# Nanobody substitutions against the IGF2BP1 RRM domain

An RNA recognition motif (RRM) offers a binder a shallow sheet where aromatic rings lie beside charged side chains and polar loops. The chemical problem is to cover the rings without stranding the polar groups. Here the target is an RRM domain of human insulin-like growth factor 2 mRNA-binding protein 1, and the binder is a nanobody. All structures are modeled, so every binding effect is a prediction rather than a measurement.

Target sequence: NKLYIGNLNESVTPADLEKVFAEHKISYSGQFLVKSGYAFVDCPDEHWAMKAIETFSGKVELQGKRLEIEHSVP

Starting nanobody: DVQLVESGGGLVHPGGSLRLSCAASGRTDSISRMGWFRQAPGKDREFVAAIRWRSGRTYYADSVQGRFTISRDNDKNSVYLQMNSLKPEDTAVYYCAAQPELGSRRDPKDYDYWGRGTQVTVSS

The two are predicted to dock like this:
């Protein structure tokens, strides 16, 4: 289960995302793949993917911007 | 390849409504996100609205939030933009765009396929 993380400040790093996920106790697997303005990360299963979306999307800010998280489907 | 054709543009008085359509054809099953962008004379293309192709999740620019509604007709491979409470500043050529792989919702450079556009003019 792969997540798309949007609406990122251009200065956001993988470490910033790791910290936010840890602070909210959301599990992930592997590394954050950070692009310009968005990122991807894998979750251990669907439960964690859904929990990430419910916890973060539209509710949690990172560097002044609200995270926009959704499933990254093929 | 994906082909996109917009329709529904026209001239309307301030406060009026228009409904834009975007018909998608070709490899539409490869689409991840569809978006509407607009370009006024002398300005850059700007993001208006986007919809995830399969889930139907929507996102809007702040300037149109509450006035515009993007929707999808799964049976017809079409995306619509219902524009209510139109203002003169909404005057622009409106473009439908498609993103086969997820990238930025807002950046036109992350959209690979584009329609030719449809003119919307809001004037007294």
């Amino acid at each position: 289960n792969k997540l798309y993380i949007g609406n990122l400040n251009e200065s956001v790093t993988p470490a910033d995302l790791e910290k936010v996920f840890a602070e909210h106790k959301i599990s992930y697997s592997g590394q954050f793949l950070v692009k310009s303005g968005y990122a991807f990360v894998d979750c251990p299963d669907e439960h964690w993917a859904m929990k990430a979306i419910e916890t973060f999307s539209g509710k949690v800010e990172l560097q002044g911007k609200r995270l926009e998280i959704e499933h990254s489907v093929p | 390849d994906v082909q996109l054709v917009e329709s529904g543009g026209g001239l309307v008085h301030p406060g009026g409504s228009l409904r834009l359509s975007c018909a998608a054809s070709g490899r539409t099953d490869s689409i991840s996100r569809m978006g509407w962008f607009r370009q006024a004379p002398g300005k850059d293309r700007e993001f208006v609205a986007a919809i995830r192709w399969r889930s139907g999740r929507t996102y809007y620019a702040d300037s149109v939030q509450g006035r515009f509604t993007i929707s999808r007709d799964n049976d017809k491979n079409s995306v619509y933009l219902q524009m209510n409470s139109l203002k003169p500043e909404d005057t622009a050529v409106y473009y439908c765009a498609a993103q086969p792989e997820l990238g930025s919702r807002r950046d036109p450079k992350d959209y690979d396929y584009w329609g030719r556009g449809t003119q919307v003019t809001v004037s007294s």

Numbering is sequential along each chain and follows no antibody scheme. Each design makes one substitution in the parent, the best binder so far.

## 1. G103I

Isoleucine replaces the binder's Gly103 in CDR3. The starting parent has no reliable placement on the target, so glycine's contacts are unknown. The variant's predicted binding is judged worse. It too lacks a dependable placement, though a branched side chain may restrict a loop that needs glycine's flexibility.

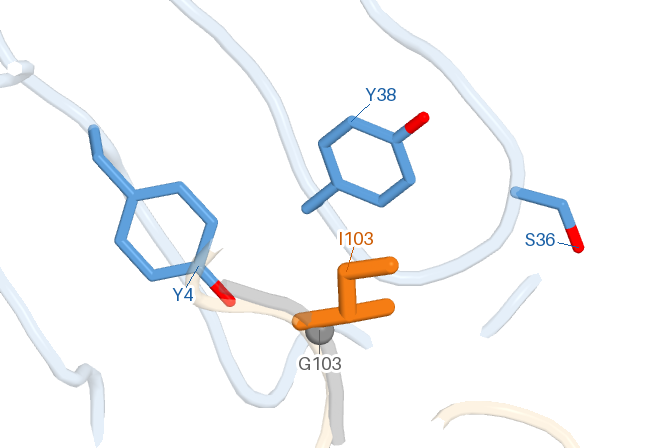
G103I near target Tyr4, Ser36 and Tyr38, with the old binder laid onto the new pose, the old side chain gray, the new one orange and target residues blue. Only one of the repeated predictions is pictured each time, with dashes for its possible hydrogen bonds; the discussion ignores those that don't recur across predictions.

## 2. G103S

The same glycine, still without known partners, becomes serine. The predicted effect on binding is roughly null, and the parent stays. Docking remains uncertain, but this position seems to tolerate a small side chain better than a bulky one.

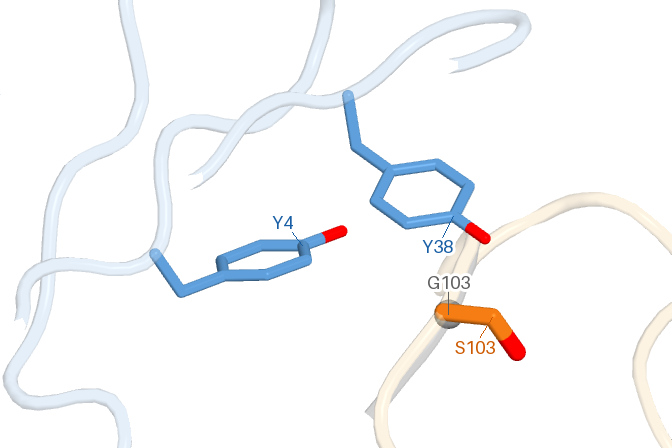
G103S with target Tyr4 and Tyr38.

## 3. L102F

The binder's neighboring Leu102, whose contacts are also undefined, becomes phenylalanine. Modeled recognition of the target is poorer than in the parent. Neither complex is well enough defined to show why.

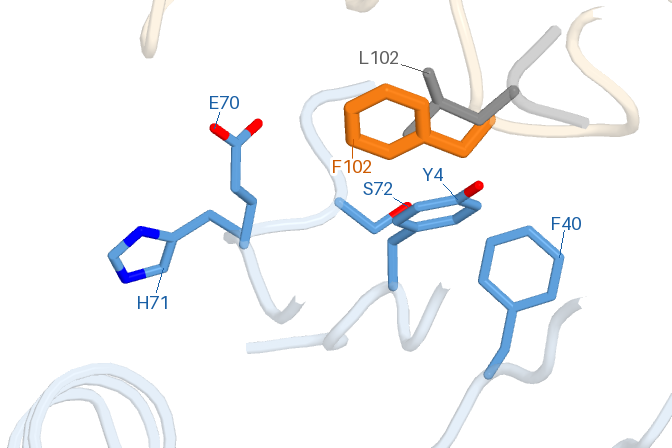
L102F with target Tyr4, Phe40 and Ser72.

## 4. R105L

Leucine replaces Arg105 in CDR3, which has no assignable contacts. Against the parent, predicted binding is judged better, and R105L is carried forward. The nanobody now has a credible placement, with Leu105 just grazing target Tyr4 and Glu68. Such light contact hardly explains the gain, which may come from a change in the loop's preferred shape.

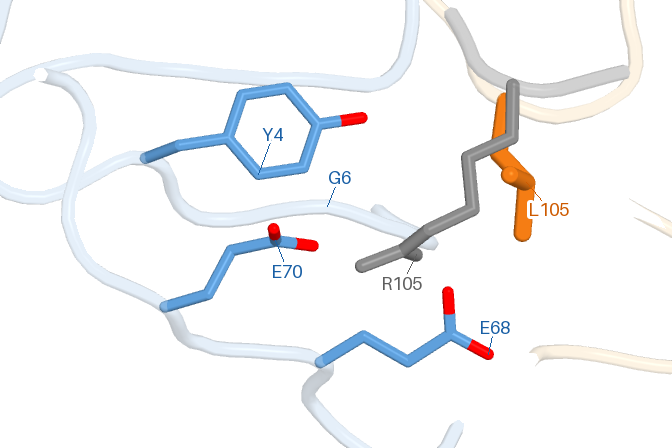
R105L with target Tyr4 and Glu68.

## 5. L102P

In the new parent, binder Leu102 rests against target Tyr4 and Ser72. Proline takes its place, and the predicted effect is strongly unfavorable. The complex loses its definition, perhaps because proline both shortens the hydrophobic reach and constrains the backbone.

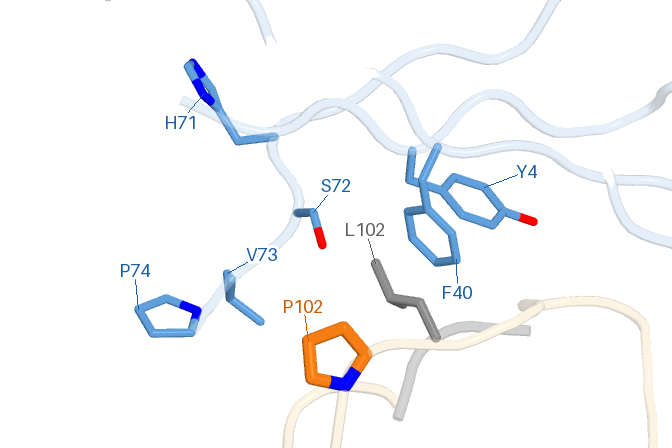
L102P with target Tyr4, Phe40 and Ser72.

## 6. L102F

Phenylalanine is tried again, now replacing a leucine seated against target Tyr4 and Ser72. Modeled recognition is far poorer than in the parent, and no trustworthy docking emerges. Hydrophobicity alone seems insufficient, and the rigid ring may not fit where leucine does.

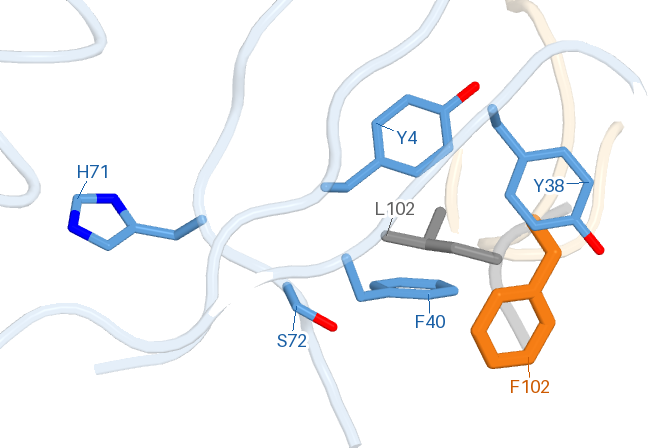
L102F with target Tyr4, Tyr38, Phe40 and Ser72.

## 7. S104W

Ser104 in CDR3 lies against target Tyr38 and is exchanged for tryptophan. Predicted binding is judged much worse. The variant cannot be placed reliably, which suggests that an indole is too large for the space beside this tyrosine.

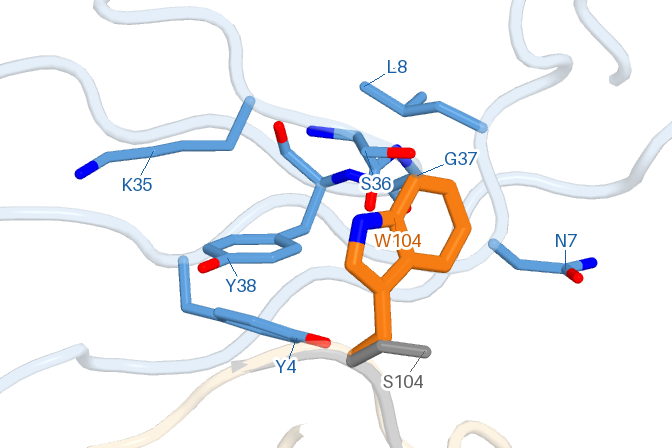
S104W laid onto the parent's pose, with target Ser36, Gly37 and Tyr38.

## 8. L102D

Aspartate replaces binder Leu102 at its contact with target Tyr4 and Ser72. The computed effect on binding is strongly unfavorable, and the placement becomes uncertain. Aspartate branches like leucine, but shielding its charge from water beside an aromatic ring is probably costly.

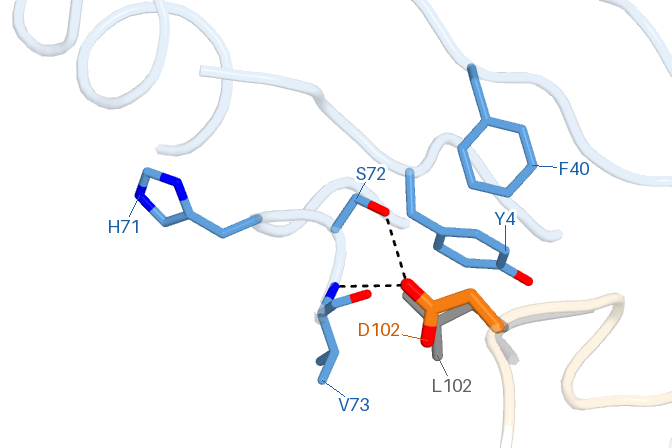
L102D with target Tyr4, Phe40 and Ser72.

## 9. S104N

Binder Ser104, against target Tyr38, becomes asparagine. Predicted recognition is greatly improved over the parent, and S104N joins R105L. Asn104 keeps the Tyr38 contact and adds a hydrogen bond to the backbone of target Ser36. Its amide probably reaches a partner that the shorter serine cannot, with little added bulk.

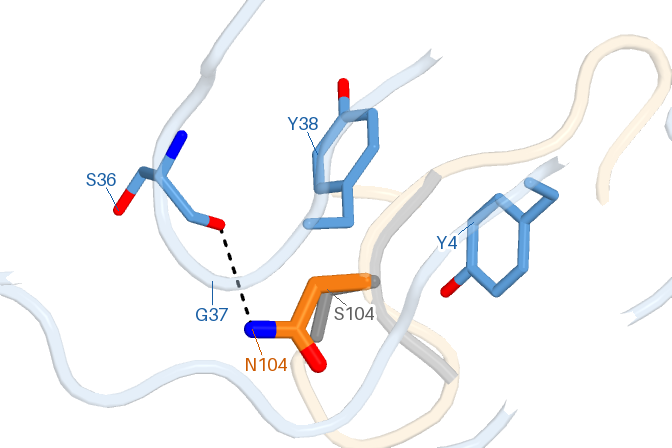
S104N with target Ser36, Gly37 and Tyr38.

## 10. N104V

Valine replaces binder Asn104, which bonds to the target's Ser36 backbone and leans on Tyr38. The variant's predicted binding is judged far worse, and its position on the target is unresolved. Valine's side chain cannot hydrogen-bond, and its branching close to the backbone may also distort the loop.

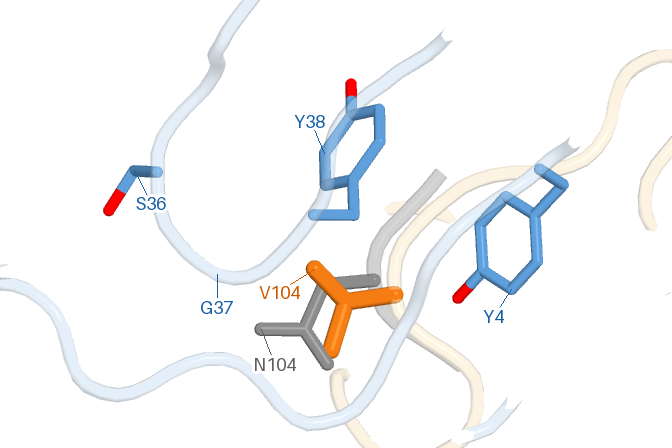
N104V with target Ser36, Gly37 and Tyr38.

## 11. R54I

Arg54 in CDR2 touches target Pro74 and is changed to isoleucine. The modeled effect on binding is about null, so the parent is retained. Ile54 also touches Pro74, suggesting that this contact needs no positive charge.

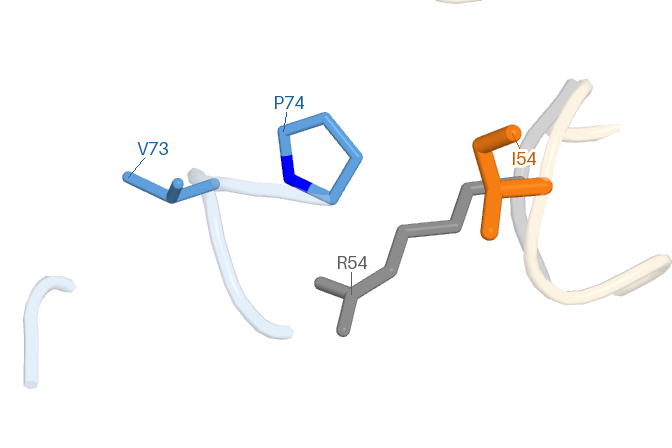
R54I with target Val73 and Pro74.

## 12. R54L

Leucine now replaces binder Arg54 beside target Pro74. Predicted recognition is about equal to that of the parent, which stays. Leu54 keeps the proline contact, and neither branching pattern appears to offer anything over arginine.

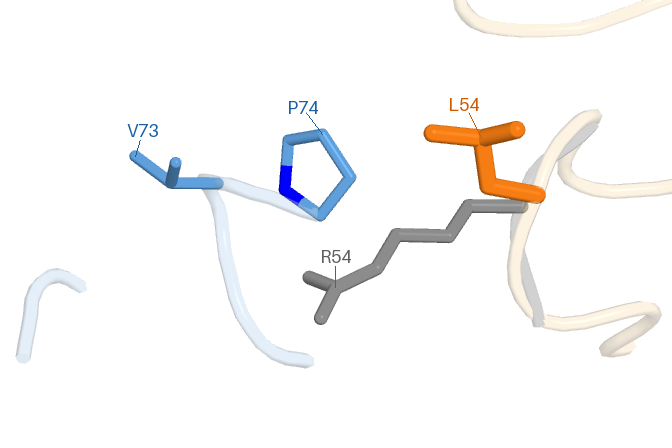
R54L with target Val73 and Pro74.

## 13. N104H

Histidine replaces binder Asn104, the partner of target Ser36 and Tyr38. Its predicted binding is judged worse. His104 lies against target Gly37 and Tyr38 but lacks the Ser36 hydrogen bond, while binder Arg52 gains packing against target Glu70. The extra contact apparently does not repay the lost bond, so placement of the polar group seems to matter more than polarity alone.

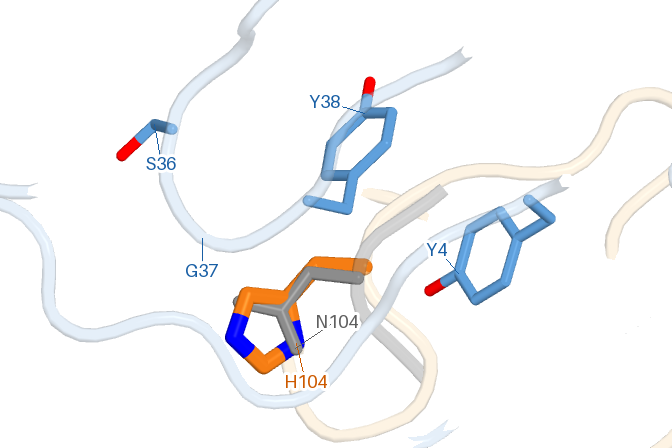
N104H with target Ser36, Gly37 and Tyr38.

## 14. L105I

Binder Leu105, which only brushes target Tyr4 and Glu68, becomes its isomer isoleucine. The predicted effect is strongly unfavorable, and no convincing complex remains. Leucine's slight contacts do not account for this, but moving the branch nearer the backbone may disturb CDR3.

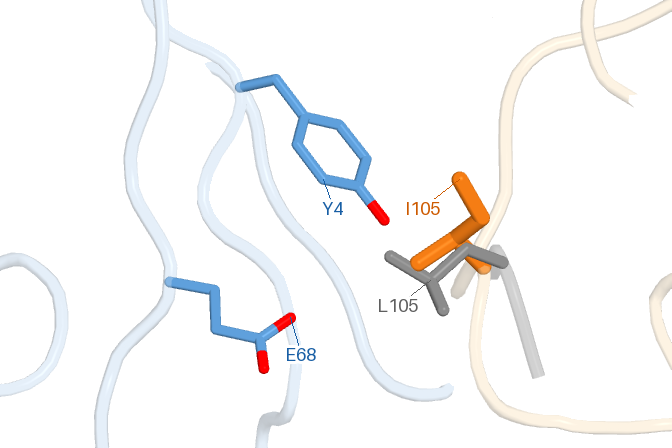
L105I with target Tyr4 and Glu68.

## 15. R52Q

Glutamine replaces Arg52 in CDR2, which forms a salt bridge with target Glu70 and hydrogen-bonds to the His71 and Ser72 backbone. Modeled recognition is far poorer than in the parent. Gln52 touches Glu70 and keeps the His71 bond, but the salt bridge and Ser72 bond disappear, as does binder Arg54's contact with target Pro74. A shorter, neutral amide probably cannot replace a guanidinium that serves both an acid and the nearby backbone.

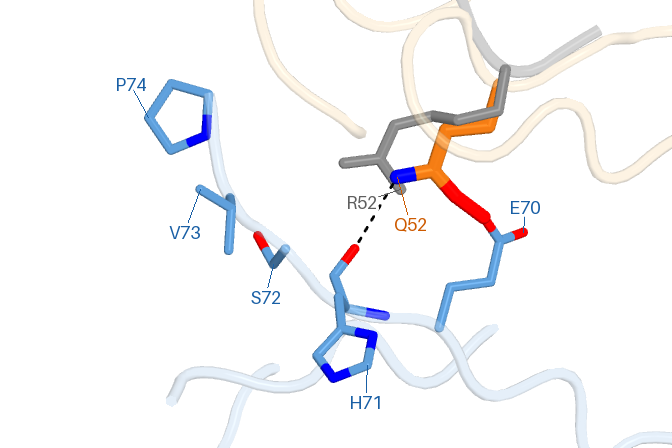
R52Q with target Glu70, His71 and Ser72.

## 16. R54S

Binder Arg54, against target Pro74, is shortened to serine. Predicted binding is judged better, and R54S is carried forward with S104N and R105L. Ser54 still touches Pro74, so the contacts do not explain the gain. Since isoleucine and leucine changed little, small size or the hydroxyl may matter more than removing the charge.

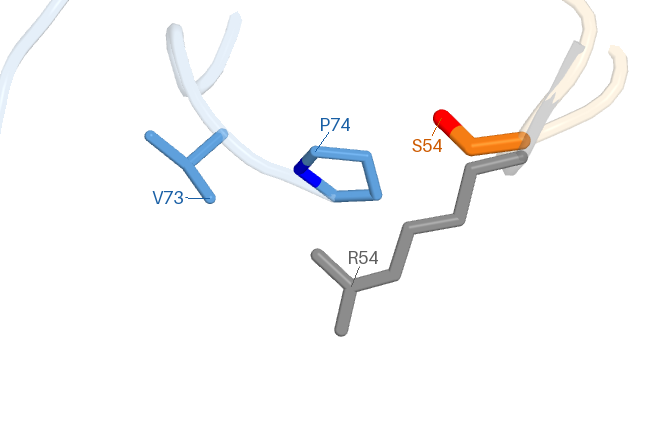
R54S with target Val73 and Pro74.

## 17. L102E

Glutamate replaces binder Leu102, which sits against target Tyr4 and Ser72. The computed effect on binding is strongly unfavorable. Glu102 leaves Tyr4, lies against target Phe40 and Ser72, and hydrogen-bonds to Ser72 and the Val73 backbone. Binder Arg52 gains packing on target Glu70 but loses its Ser72 backbone bond, and binder Ser54 parts from Pro74. The new bonds probably cannot offset a partly buried charge and these disruptions.

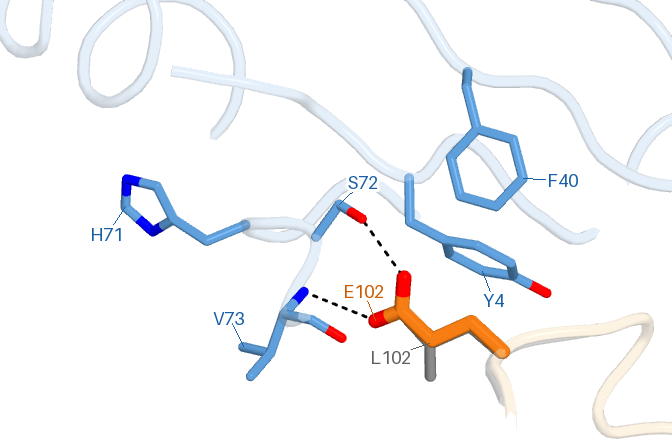
L102E with target Tyr4, Phe40, Ser72 and Val73.

## 18. Y59I

Tyr59 in CDR2 lies across target Glu68 and Glu70 and hydrogen-bonds to Glu70. With isoleucine there, predicted recognition is far poorer than in the parent. Ile59 makes only a faint contact with Glu68, so the loss likely reflects both the missing ring and the missing hydroxyl.

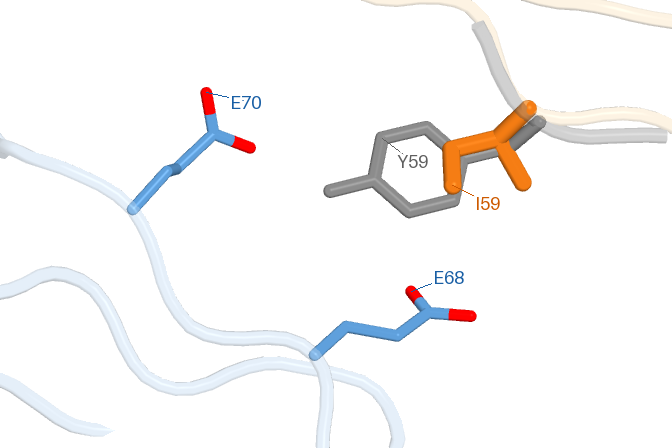
Y59I with target Glu68 and Glu70.

## The resulting nanobody

The best overall is design 16, which carries R54S, S104N and R105L. Its predicted binding is far better than that of the start, and its interface is modeled with confidence.

Final sequence: DVQLVESGGGLVHPGGSLRLSCAASGRTDSISRMGWFRQAPGKDREFVAAIRWSSGRTYYADSVQGRFTISRDNDKNSVYLQMNSLKPEDTAVYYCAAQPELGNLRDPKDYDYWGRGTQVTVSS

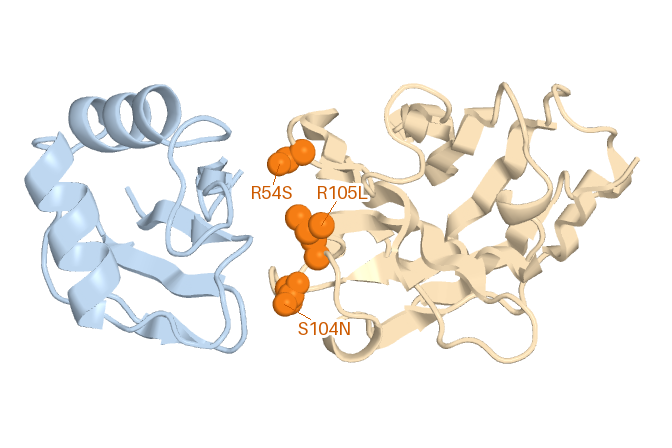
The final complex, with the target pale blue, the binder pale orange and side chains that differ from the start as orange spheres.

## What the predictions favor at this site

The target's acids favor cations and hydrogen-bond donors. Binder Arg52 pairs with Glu70 while bonding to the His71 and Ser72 backbone, and binder Tyr59 covers Glu68 and Glu70. The substitution tried at each is predicted to be very costly. Binder Arg33 in CDR1 also pairs with Glu70 and engages Tyr4, binder Arg106 pairs with Glu68, and binder Arg57 hydrogen-bonds to the target's Ser57. These three arginines are untested.

The target's tyrosines favor a closely fitted CDR3. The predictions prefer leucine at binder position 102, against Tyr4 and Ser72, and a small residue at 103, where glycine's backbone bonds to Tyr4. At 104 they prefer asparagine, which rests on Tyr38 and reaches the Ser36 backbone. Leucine is favored at 105 despite little direct contact, and serine at 54 beside target Pro74.

The predictions argue against acids, proline or phenylalanine at binder position 102, large rings at 104, and side chains branched next to the backbone at 103 through 105.